The antibody fragment covered a surface with two distinct parts on its target, an ArsR-family helix-turn-helix transcriptional regulator from Halobacteria. One was largely helical, with tyrosines and a glycine set among polar and acidic side chains. The other was a stretch of strand and loop bearing two arginines.

Target sequence: MMSLIGDTKLNILLRLREEPTHGYELAQELNISSGYVYQHLDELQEEGMIAVEESESEGRQRTFYRLTENGEMLLEALGE

Starting antibody Fv: VH: QITLKESGPTLVKPTQTLTLTCTFSGFSLDTPEVGVSWIRQPPGKALEWLALIYYNGSDDNNPSLKSRLTVTKDTSKNQVVLTMTNMDPVDTATYYCARIAGGNEFDYWGQGTLVTVSS VL: DIQMTQSPSSLSTSVGDRVTITCRASQGIFKMLAWYQQKPGKAPKLLIYEASNLESGVASRFSGSGSGTDFTFTISSLQPEDVATYFCQQNMDPPSTFGQGTKLEIK

Predicted structure:
Amino acid sequence: MMSLIGDTKLNILLRLREEPTHGYELAQELNISSGYVYQHLDELQEEGMIAVEESESEGRQRTFYRLTENGEMLLEALGE
Amino acid sequence: QITLKESGPTLVKPTQTLTLTCTFSGFSLDTPEVGVSWIRQPPGKALEWLALIYYNGSDDNNPSLKSRLTVTKDTSKNQVVLTMTNMDPVDTATYYCARIAGGNEFDYWGQGTLVTVSS
Amino acid sequence: DIQMTQSPSSLSTSVGDRVTITCRASQGIFKMLAWYQQKPGKAPKLLIYEASNLESGVASRFSGSGSGTDFTFTISSLQPEDVATYFCQQNMDPPSTFGQGTKLEIK
């Protein structure tokens, strides 16, 4: 089923609602390429639906993303 | 200490199937975000990515070689196995296995094994 | 496939000099690029990940920068032990692809 914002963006927002994470983990969990995930992350960030924060994963600095208040409101508006 | 080591035949005849085993230690392939990849380097040429298998069993193969490649893992033995069918002299290369952890860069590599394809 | 074009193909310079190597991707790859060092007969060694992050245990004279399509690798002051081939890797989309390498020598 296609969502109003597209399934990939919806699935990213739903996953980030659980907890912040980085794009490589999103790509693995959603079973899509890293480039495709980062394209959507870039768009969602420009739209203000997610924000970046720096954190560590497996001993490396990675860019983590978190759901913003606007992102949560978008999910609620979509009936999620 | 993280190590990887490639093992298998060093001489293969054209049309034969190559089977290489990567045996590793110092990490587990059932750890989230961890994977093992196969990369080859023909003498004097650039590296070529072959395949990748993740902790959760998800795998990916170079599309140009996809019909020829199978990658499997045995997490209990700390092994990943590459099978490559229909070998040809152009497949002569040093074959490496390497680790990824939380990204798709290769942070630890085996020493490599030279596989020569010749009649 | 995303092609990685590396420049120069070889470079000969003196100990203490600044070394600059570039990689260009055939399409935007954000910062999904790594740099490796490979000495003859040895496996590659990861130096830099995500374009600019120094791998743990790697000397601080190595650095990287760039995003999108144009990336730069720098050795601030060349040391004798830095004689090697250096190459970039894009890890945005499979197949992951590598630059052809830059052979660095001391004259």
């Amino acid at each position: 089923m296609m969502s109003l914002i597209g399934d990939t963006k919806l699935n990213i927002l739903l996953r980030l609602r659980e907890e912040p994470t980085h794009g490589y983990e999103l790509a693995q969990e959603l079973n899509i390429s890293s480039g495709y995930v980062y394209q959507h992350l870039d768009e969602l960030q420009e739209e203000g639906m997610i924000a970046v924060e720096e954190s560590e994963s497996e001993g490396r600095q990675r860019t983590f993303y978190r759901l913003t208040e606007n992102g949560e409101m978008l999910l609620e508006a979509l009936g999620e | 200490q993280i190590t990887l080591k490639e093992s298998g035949p060093t001489l293969v005849k054209p049309t034969q199937t190559l089977t290489l085993t990567c045996t590793f230690s110092g990490f587990s392939l059932d750890t989230p975000e961890v994977g093992v990849s196969w990369i080859r380097q023909p003498p004097g040429k650039a590296l070529e990515w072959l395949a990748l298998i993740y902790y959760n069993g998800s795998d990916d193969n170079n599309p140009s070689l996809k019909s020829r490649l199978t990658v499997t893992k045995d997490t209990s033995k700390n092994q990943v196995v590459l099978t490559m069918t229909n070998m040809d002299p152009v497949d002569t290369a040093t074959y490496y296995c390497a680790r990824i952890a939380g990204g798709n860069e290769f942070d630890y590599w085996g020493q490599g094994t030279l596989v020569t394809v010749s009649s | 496939d995303i092609q990685m074009t590396q420049s120069p193909s070889s470079l000969s310079t003196s100990v203490g000099d600044r070394v600059t190597i570039t990689c260009r991707a055939s399409q935007g790859i954000f910062k999904m690029l790594a740099w490796y060092q490979q000495k003859p007969g040895k496996a590659p060694k990861l130096l830099i990940y995500e374009a600019s992050n120094l791998e743990s245990g790697v000397a601080s004279r190595f650095s990287g920068s760039g995003s999108g399509t144009d990336f730069t690798f720098t050795i601030s002051s060349l040391q004798p032990e830095d004689v090697a081939t250096y190459f970039c890797q894009q890890n945005m989309d499979p197949p992951s692809t590598f630059g052809q390498g830059t052979k660095l020598e001391i004259k």

Residues are numbered sequentially along each chain, rather than by an antibody convention. Binder residues are always marked heavy or light, and all others belong to the target. Each step made one mutation in the baseline, the best design up to that point. All structures and effects reported here were computed from a model, and remain plausible predictions untested by experiment.

## Step 1: heavy E33L

Heavy Glu33, in CDR-H1, hydrogen-bonded to His22 and Ser57 while lying against the like-charged Glu25. With leucine in its place, predicted affinity held about level, and the baseline stood. The leucine rested on Glu25 and Gln28, so relief of repulsion may have offset the lost hydrogen bonds.

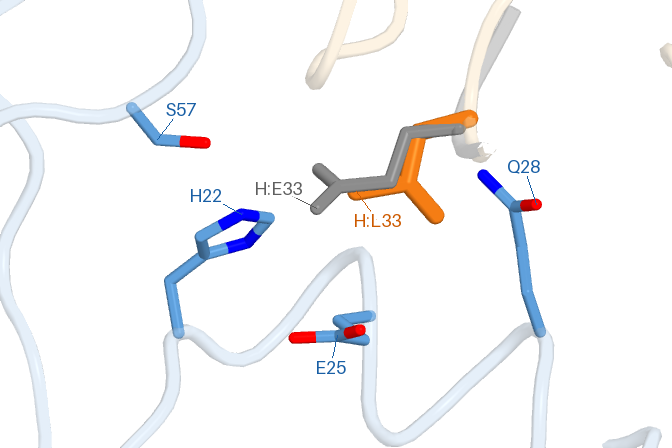
Heavy E33L, with the old side chain in gray, the new one in orange, and target His22, Glu25, Gln28 and Ser57 in blue. These views use one predicted model apiece and draw its polar contacts as dashes; only those that persist from model to model count as bonds in the text.

## Step 2: light D93Q

In CDR-L3, light Asp93 formed hydrogen bonds with Ser33 and the backbone of Gly35. The modelled interface deteriorated when it became glutamine, and aspartate was retained. The glutamine could not be placed reliably, leaving the cause uncertain, though a short carboxylate generally suits the exposed backbone amides at the start of a helix.

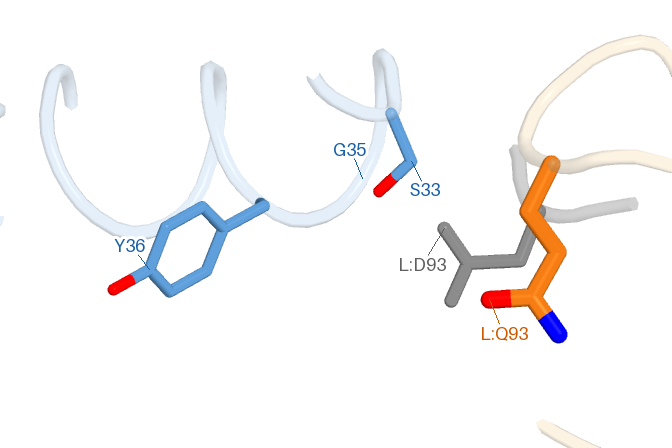
Light D93Q beside target Ser33, Gly35 and Tyr36.

## Step 3: heavy Y54P

Proline replaced heavy Tyr54, a CDR-H2 residue that leaned on Gln28. Predicted affinity hardly moved, and the mutation was dropped. The proline only grazed Tyr24 and Gln28, but the binder shifted, bringing light Met32 against Gly35 and light Met92 against Tyr36. These gains perhaps compensated for the missing ring.

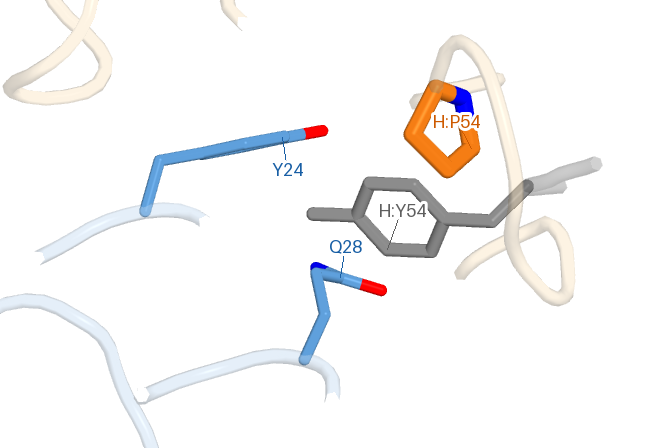
Heavy Y54P with target Tyr24 and Gln28.

## Step 4: heavy Y55F

Heavy Tyr55, which scarcely reached Gln28, lost its hydroxyl by becoming phenylalanine. This was expected neither to help nor to hurt, so the baseline remained. In a shifted pose the ring met Tyr24, while heavy Gly102 lost its backbone hydrogen bond to Arg62, apparently an even exchange.

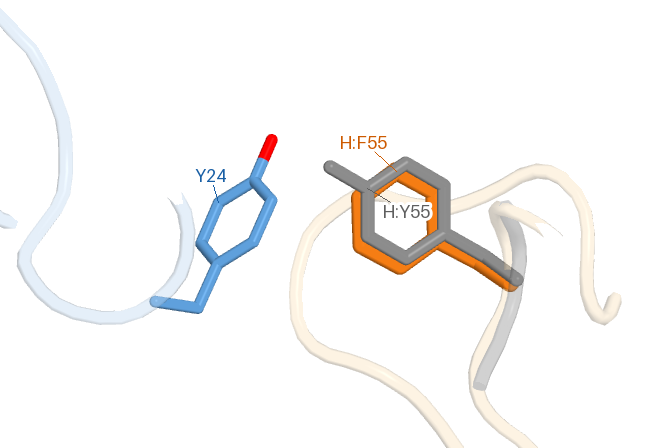
Heavy Y55F near target Tyr24, with the old binder superimposed on the new pose.

## Step 5: heavy D107E

Heavy Asp107 of CDR-H3 lay against Arg60 in a salt bridge. Lengthening it to glutamate left the modelled interface about as good as before, and aspartate stayed. Both the packing and the bridge survived, suggesting that either acid could reach the flexible arginine.

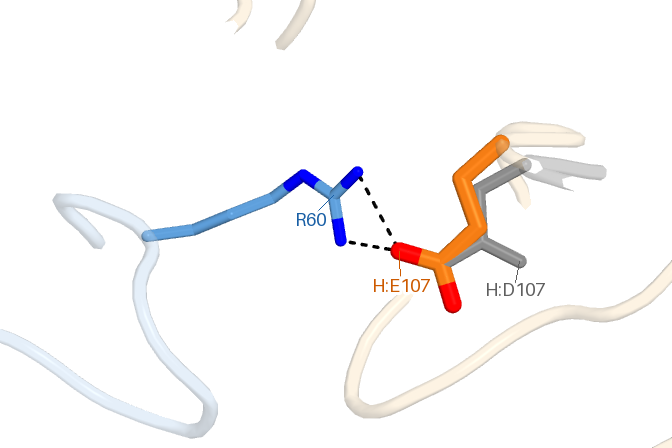
Heavy D107E next to target Arg60.

## Step 6: light N53Y

Light Asn53, in CDR-L2, made only glancing contact with Gln61. On mutation to tyrosine, predicted affinity rose, and this variant became the baseline.

The tyrosine lay across Glu54, Gln61 and Arg62 and hydrogen-bonded to Glu54 and Thr63. Nearby, light Tyr49 gained packing against Gln61, and light Glu50 traded its salt bridge with Arg62 for hydrogen bonds to Thr63. A broad ring with a polar tip probably suited these strands because it could both cover their surface and engage their polar groups.

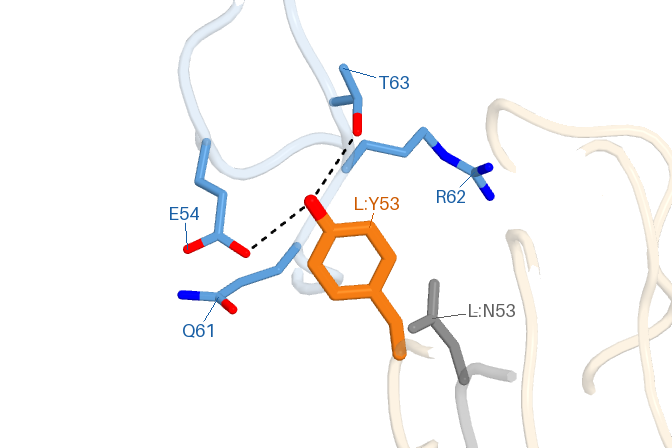
Light N53Y with target Glu54, Gln61, Arg62 and Thr63.

## Step 7: light Y53E

Glutamate next replaced light Tyr53, which contacted Glu54, Gln61, Arg62 and Thr63. The mutation was expected to hurt, and tyrosine was kept. The glutamate merely brushed Gln61, and the return of the bridge between light Glu50 and Arg62 did not make up the difference. An extra acid near the arginines seemed a poor substitute for aromatic coverage.

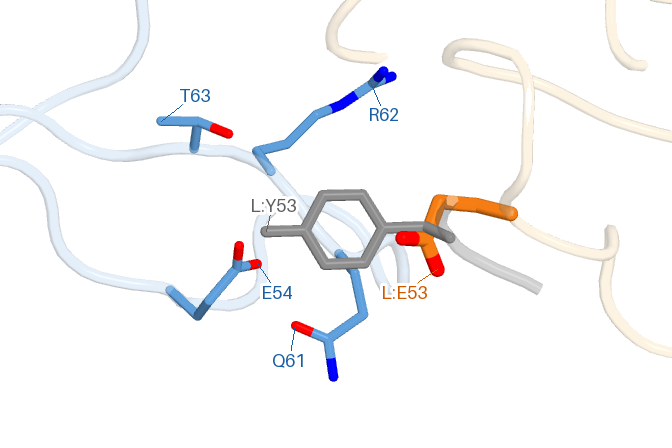
Light Y53E with target Glu54, Gln61, Arg62 and Thr63.

## Step 8: light D93Y

In this baseline, light Asp93 hydrogen-bonded to the Gly35 backbone. Predicted affinity fell with tyrosine there, and the mutation was discarded. The ring settled on Gly35 and the side chain bonded to Gln39, but the backbone interaction was gone. Together with the glutamine result, this suggested a preference for a compact, charged acceptor.

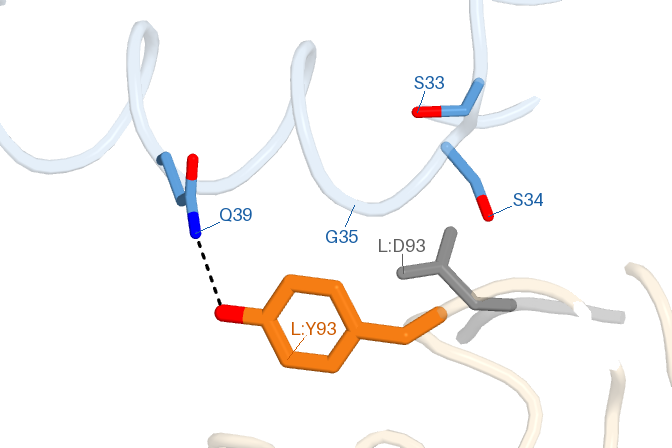
Light D93Y among target Ser33, Ser34, Gly35 and Gln39.

## Step 9: heavy V34D

Heavy Val34, in CDR-H1 at the fringe of Glu58, was changed to aspartate. Predicted affinity was essentially unchanged, as was the baseline. Both the new acid and heavy Glu33 sat near the negative charge of Glu58, but a backbone hydrogen bond gained between heavy Gly103 and Tyr24 may have balanced that cost.

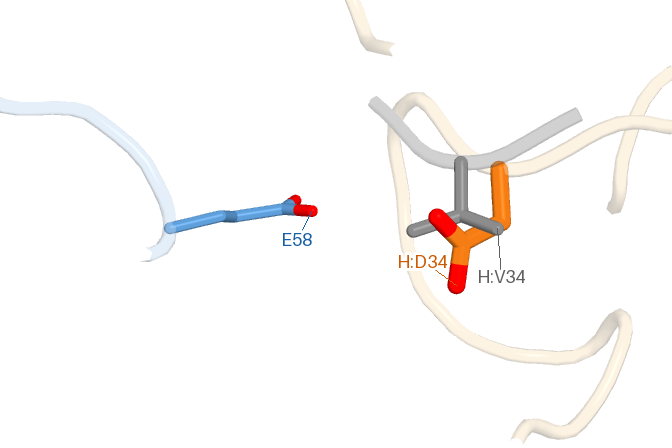
Heavy V34D beside target Glu58.

## Step 10: heavy E105S

Serine replaced heavy Glu105, the CDR-H3 residue that formed a salt bridge with Arg62. The modelled interface deteriorated, so glutamate remained. The serine made only faint contact with Arg60, and the binder moved, with heavy Glu33 losing its bonds to His22 and Ser57. The charge pair had probably helped to fix the binder's orientation.

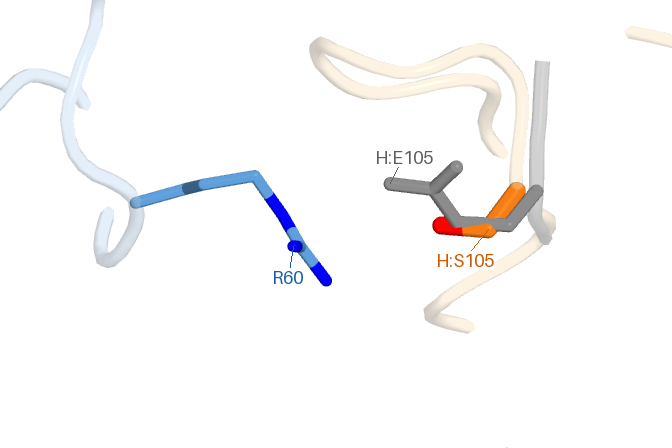
Heavy E105S near target Arg60, with the old binder overlaid on the new pose.

## Step 11: light M92L

Light Met92 of CDR-L3 rested on Gly35. Exchanging it for leucine was expected to help, and the mutation joined the baseline. Leucine kept that contact and also reached Tyr38. Glycine leaves room on a helix surface, and the branched, less flexible side chain plausibly fitted the space beside the tyrosine more snugly.

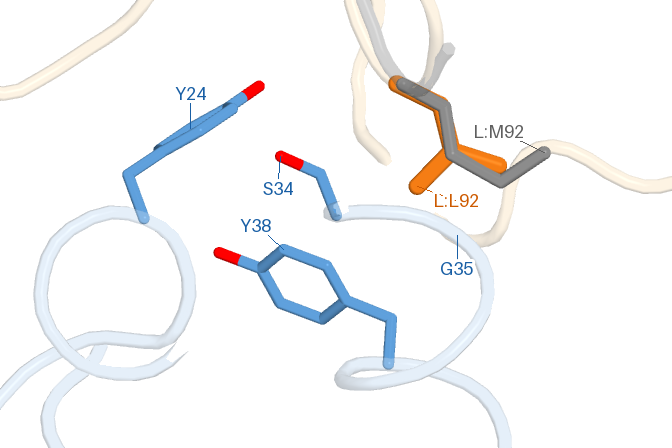
Light M92L with target Tyr24, Ser34, Gly35 and Tyr38.

## Step 12: heavy E33T

Heavy Glu33, still bonded to His22 and Ser57 and close to Glu25, became threonine. No clear change in predicted affinity followed, and the mutation was set aside. Threonine touched His22 and Glu25 and made a backbone hydrogen bond to Gln28. As with leucine, the gains seemed only to repay the loss of the glutamate's bonds.

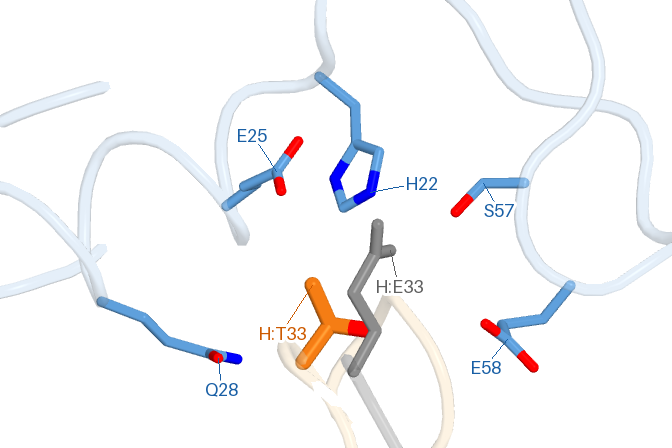
Heavy E33T amid target His22, Glu25, Gln28 and Ser57.

## Step 13: heavy Y54R

Heavy Tyr54, by now only skimming Gln28, was mutated to arginine. The modelled interface improved, and arginine was carried forward. It too barely reached Gln28, so its own contacts did not explain the result. The gains appeared elsewhere, where light Leu92 added packing and a backbone hydrogen bond with Ser34, and light Asp93 settled against Ser33. The effect may have been indirect.

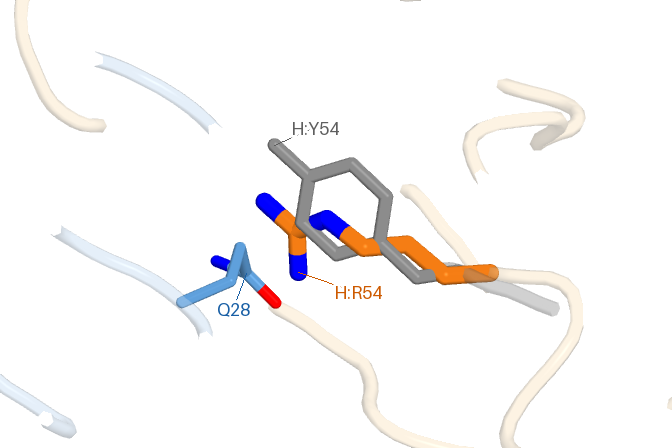
Heavy Y54R near target Gln28.

## Step 14: heavy E33F

Phenylalanine was tried in place of heavy Glu33, which had kept its bonds to His22 and Ser57 and its proximity to Glu25. Predicted affinity rose, giving a new baseline.

The ring spread over Glu25, Gln28 and Glu29, and heavy Arg54 now hydrogen-bonded to Gln28, although light Met32 and light Asn91 lost contacts with Tyr24. Leucine and threonine had also removed the charge, so the likelier advantage was a large, flat side chain covering the carbon portions of these helix residues. Those earlier variants lacked heavy Arg54, however, which may have contributed.

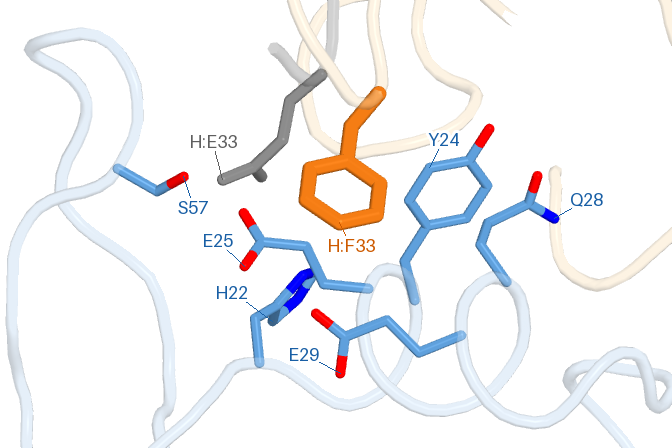
Heavy E33F with target His22, Glu25, Gln28, Glu29 and Ser57.

## Step 15: heavy T31Y

Heavy Thr31 of CDR-H1 was in marginal contact with Glu58. Tyrosine there made little difference to predicted affinity and was not adopted. It both lay against Glu58 and hydrogen-bonded to it, but engaging a charged loop residue may have cost as much in lost hydration and mobility as it returned.

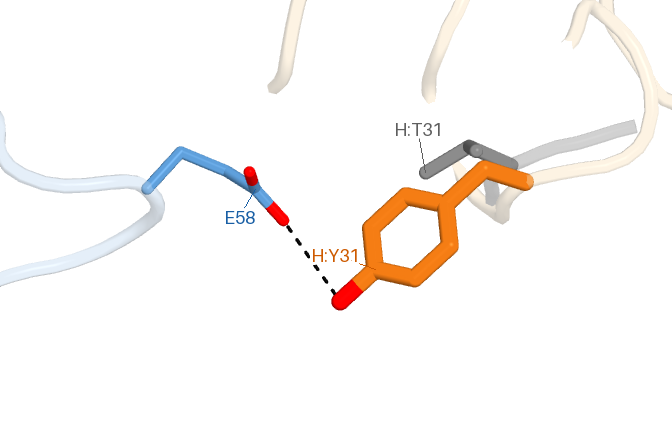
Heavy T31Y beside target Glu58.

## Step 16: light L92N

Light Leu92 nestled against Ser34, Gly35 and Tyr38, with a backbone hydrogen bond to Ser34. When it became asparagine, predicted affinity fell sharply, and leucine was retained. The new residue bonded to the backbones of Ser34 and Gly35 but lost the packing, and the pose changed, drawing heavy Phe33 off Gln28 and Glu29. Since the two side chains are similar in size, nonpolar character was probably what mattered.

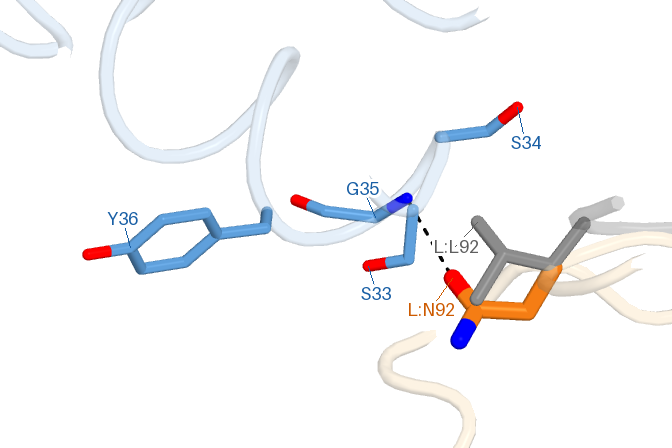
Light L92N with target Ser33, Ser34, Gly35 and Tyr36, the old binder aligned onto the new pose.

## What the predictions favored

The best design was that of step 14, combining heavy E33F/Y54R with light N53Y/M92L. Its predicted affinity was far above that of the start, and its interface was modelled with confidence.

Final sequence: VH: QITLKESGPTLVKPTQTLTLTCTFSGFSLDTPFVGVSWIRQPPGKALEWLALIRYNGSDDNNPSLKSRLTVTKDTSKNQVVLTMTNMDPVDTATYYCARIAGGNEFDYWGQGTLVTVSS VL: DIQMTQSPSSLSTSVGDRVTITCRASQGIFKMLAWYQQKPGKAPKLLIYEASYLESGVASRFSGSGSGTDFTFTISSLQPEDVATYFCQQNLDPPSTFGQGTKLEIK

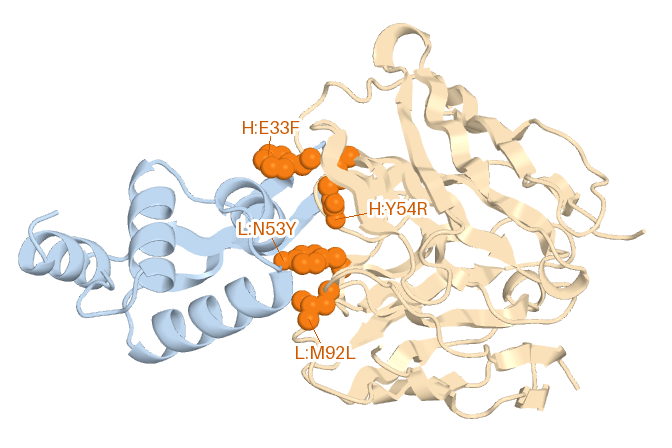
The whole final complex, with the target in pale blue, the binder in pale orange and side chains that differ from the start as orange spheres.

On the helices, the predictions favored a branched hydrophobic residue at light 92 against Gly35 and Tyr38, an aspartate at light 93 for the backbone of Ser34 and Gly35, and an aromatic ring at heavy 33 over Glu25, Gln28 and Glu29. Arginine was preferred at heavy 54, for less certain reasons. Light Phe30 and light Met32 also covered Tyr38, but were never varied.

On the strands, they favored tyrosine at light 53 and acidic partners for the arginines: heavy Glu105 for Arg62, and either acid at heavy 107, alongside the untested light Glu55, for Arg60.

The changes to avoid were a polar residue at light 92 above all, then a larger neutral residue at light 93, an acid in place of the ring at light 53, and loss of the charge at heavy 105. The mutations tried at heavy 31, 34 and 55 offered little predicted benefit, even where they added contacts.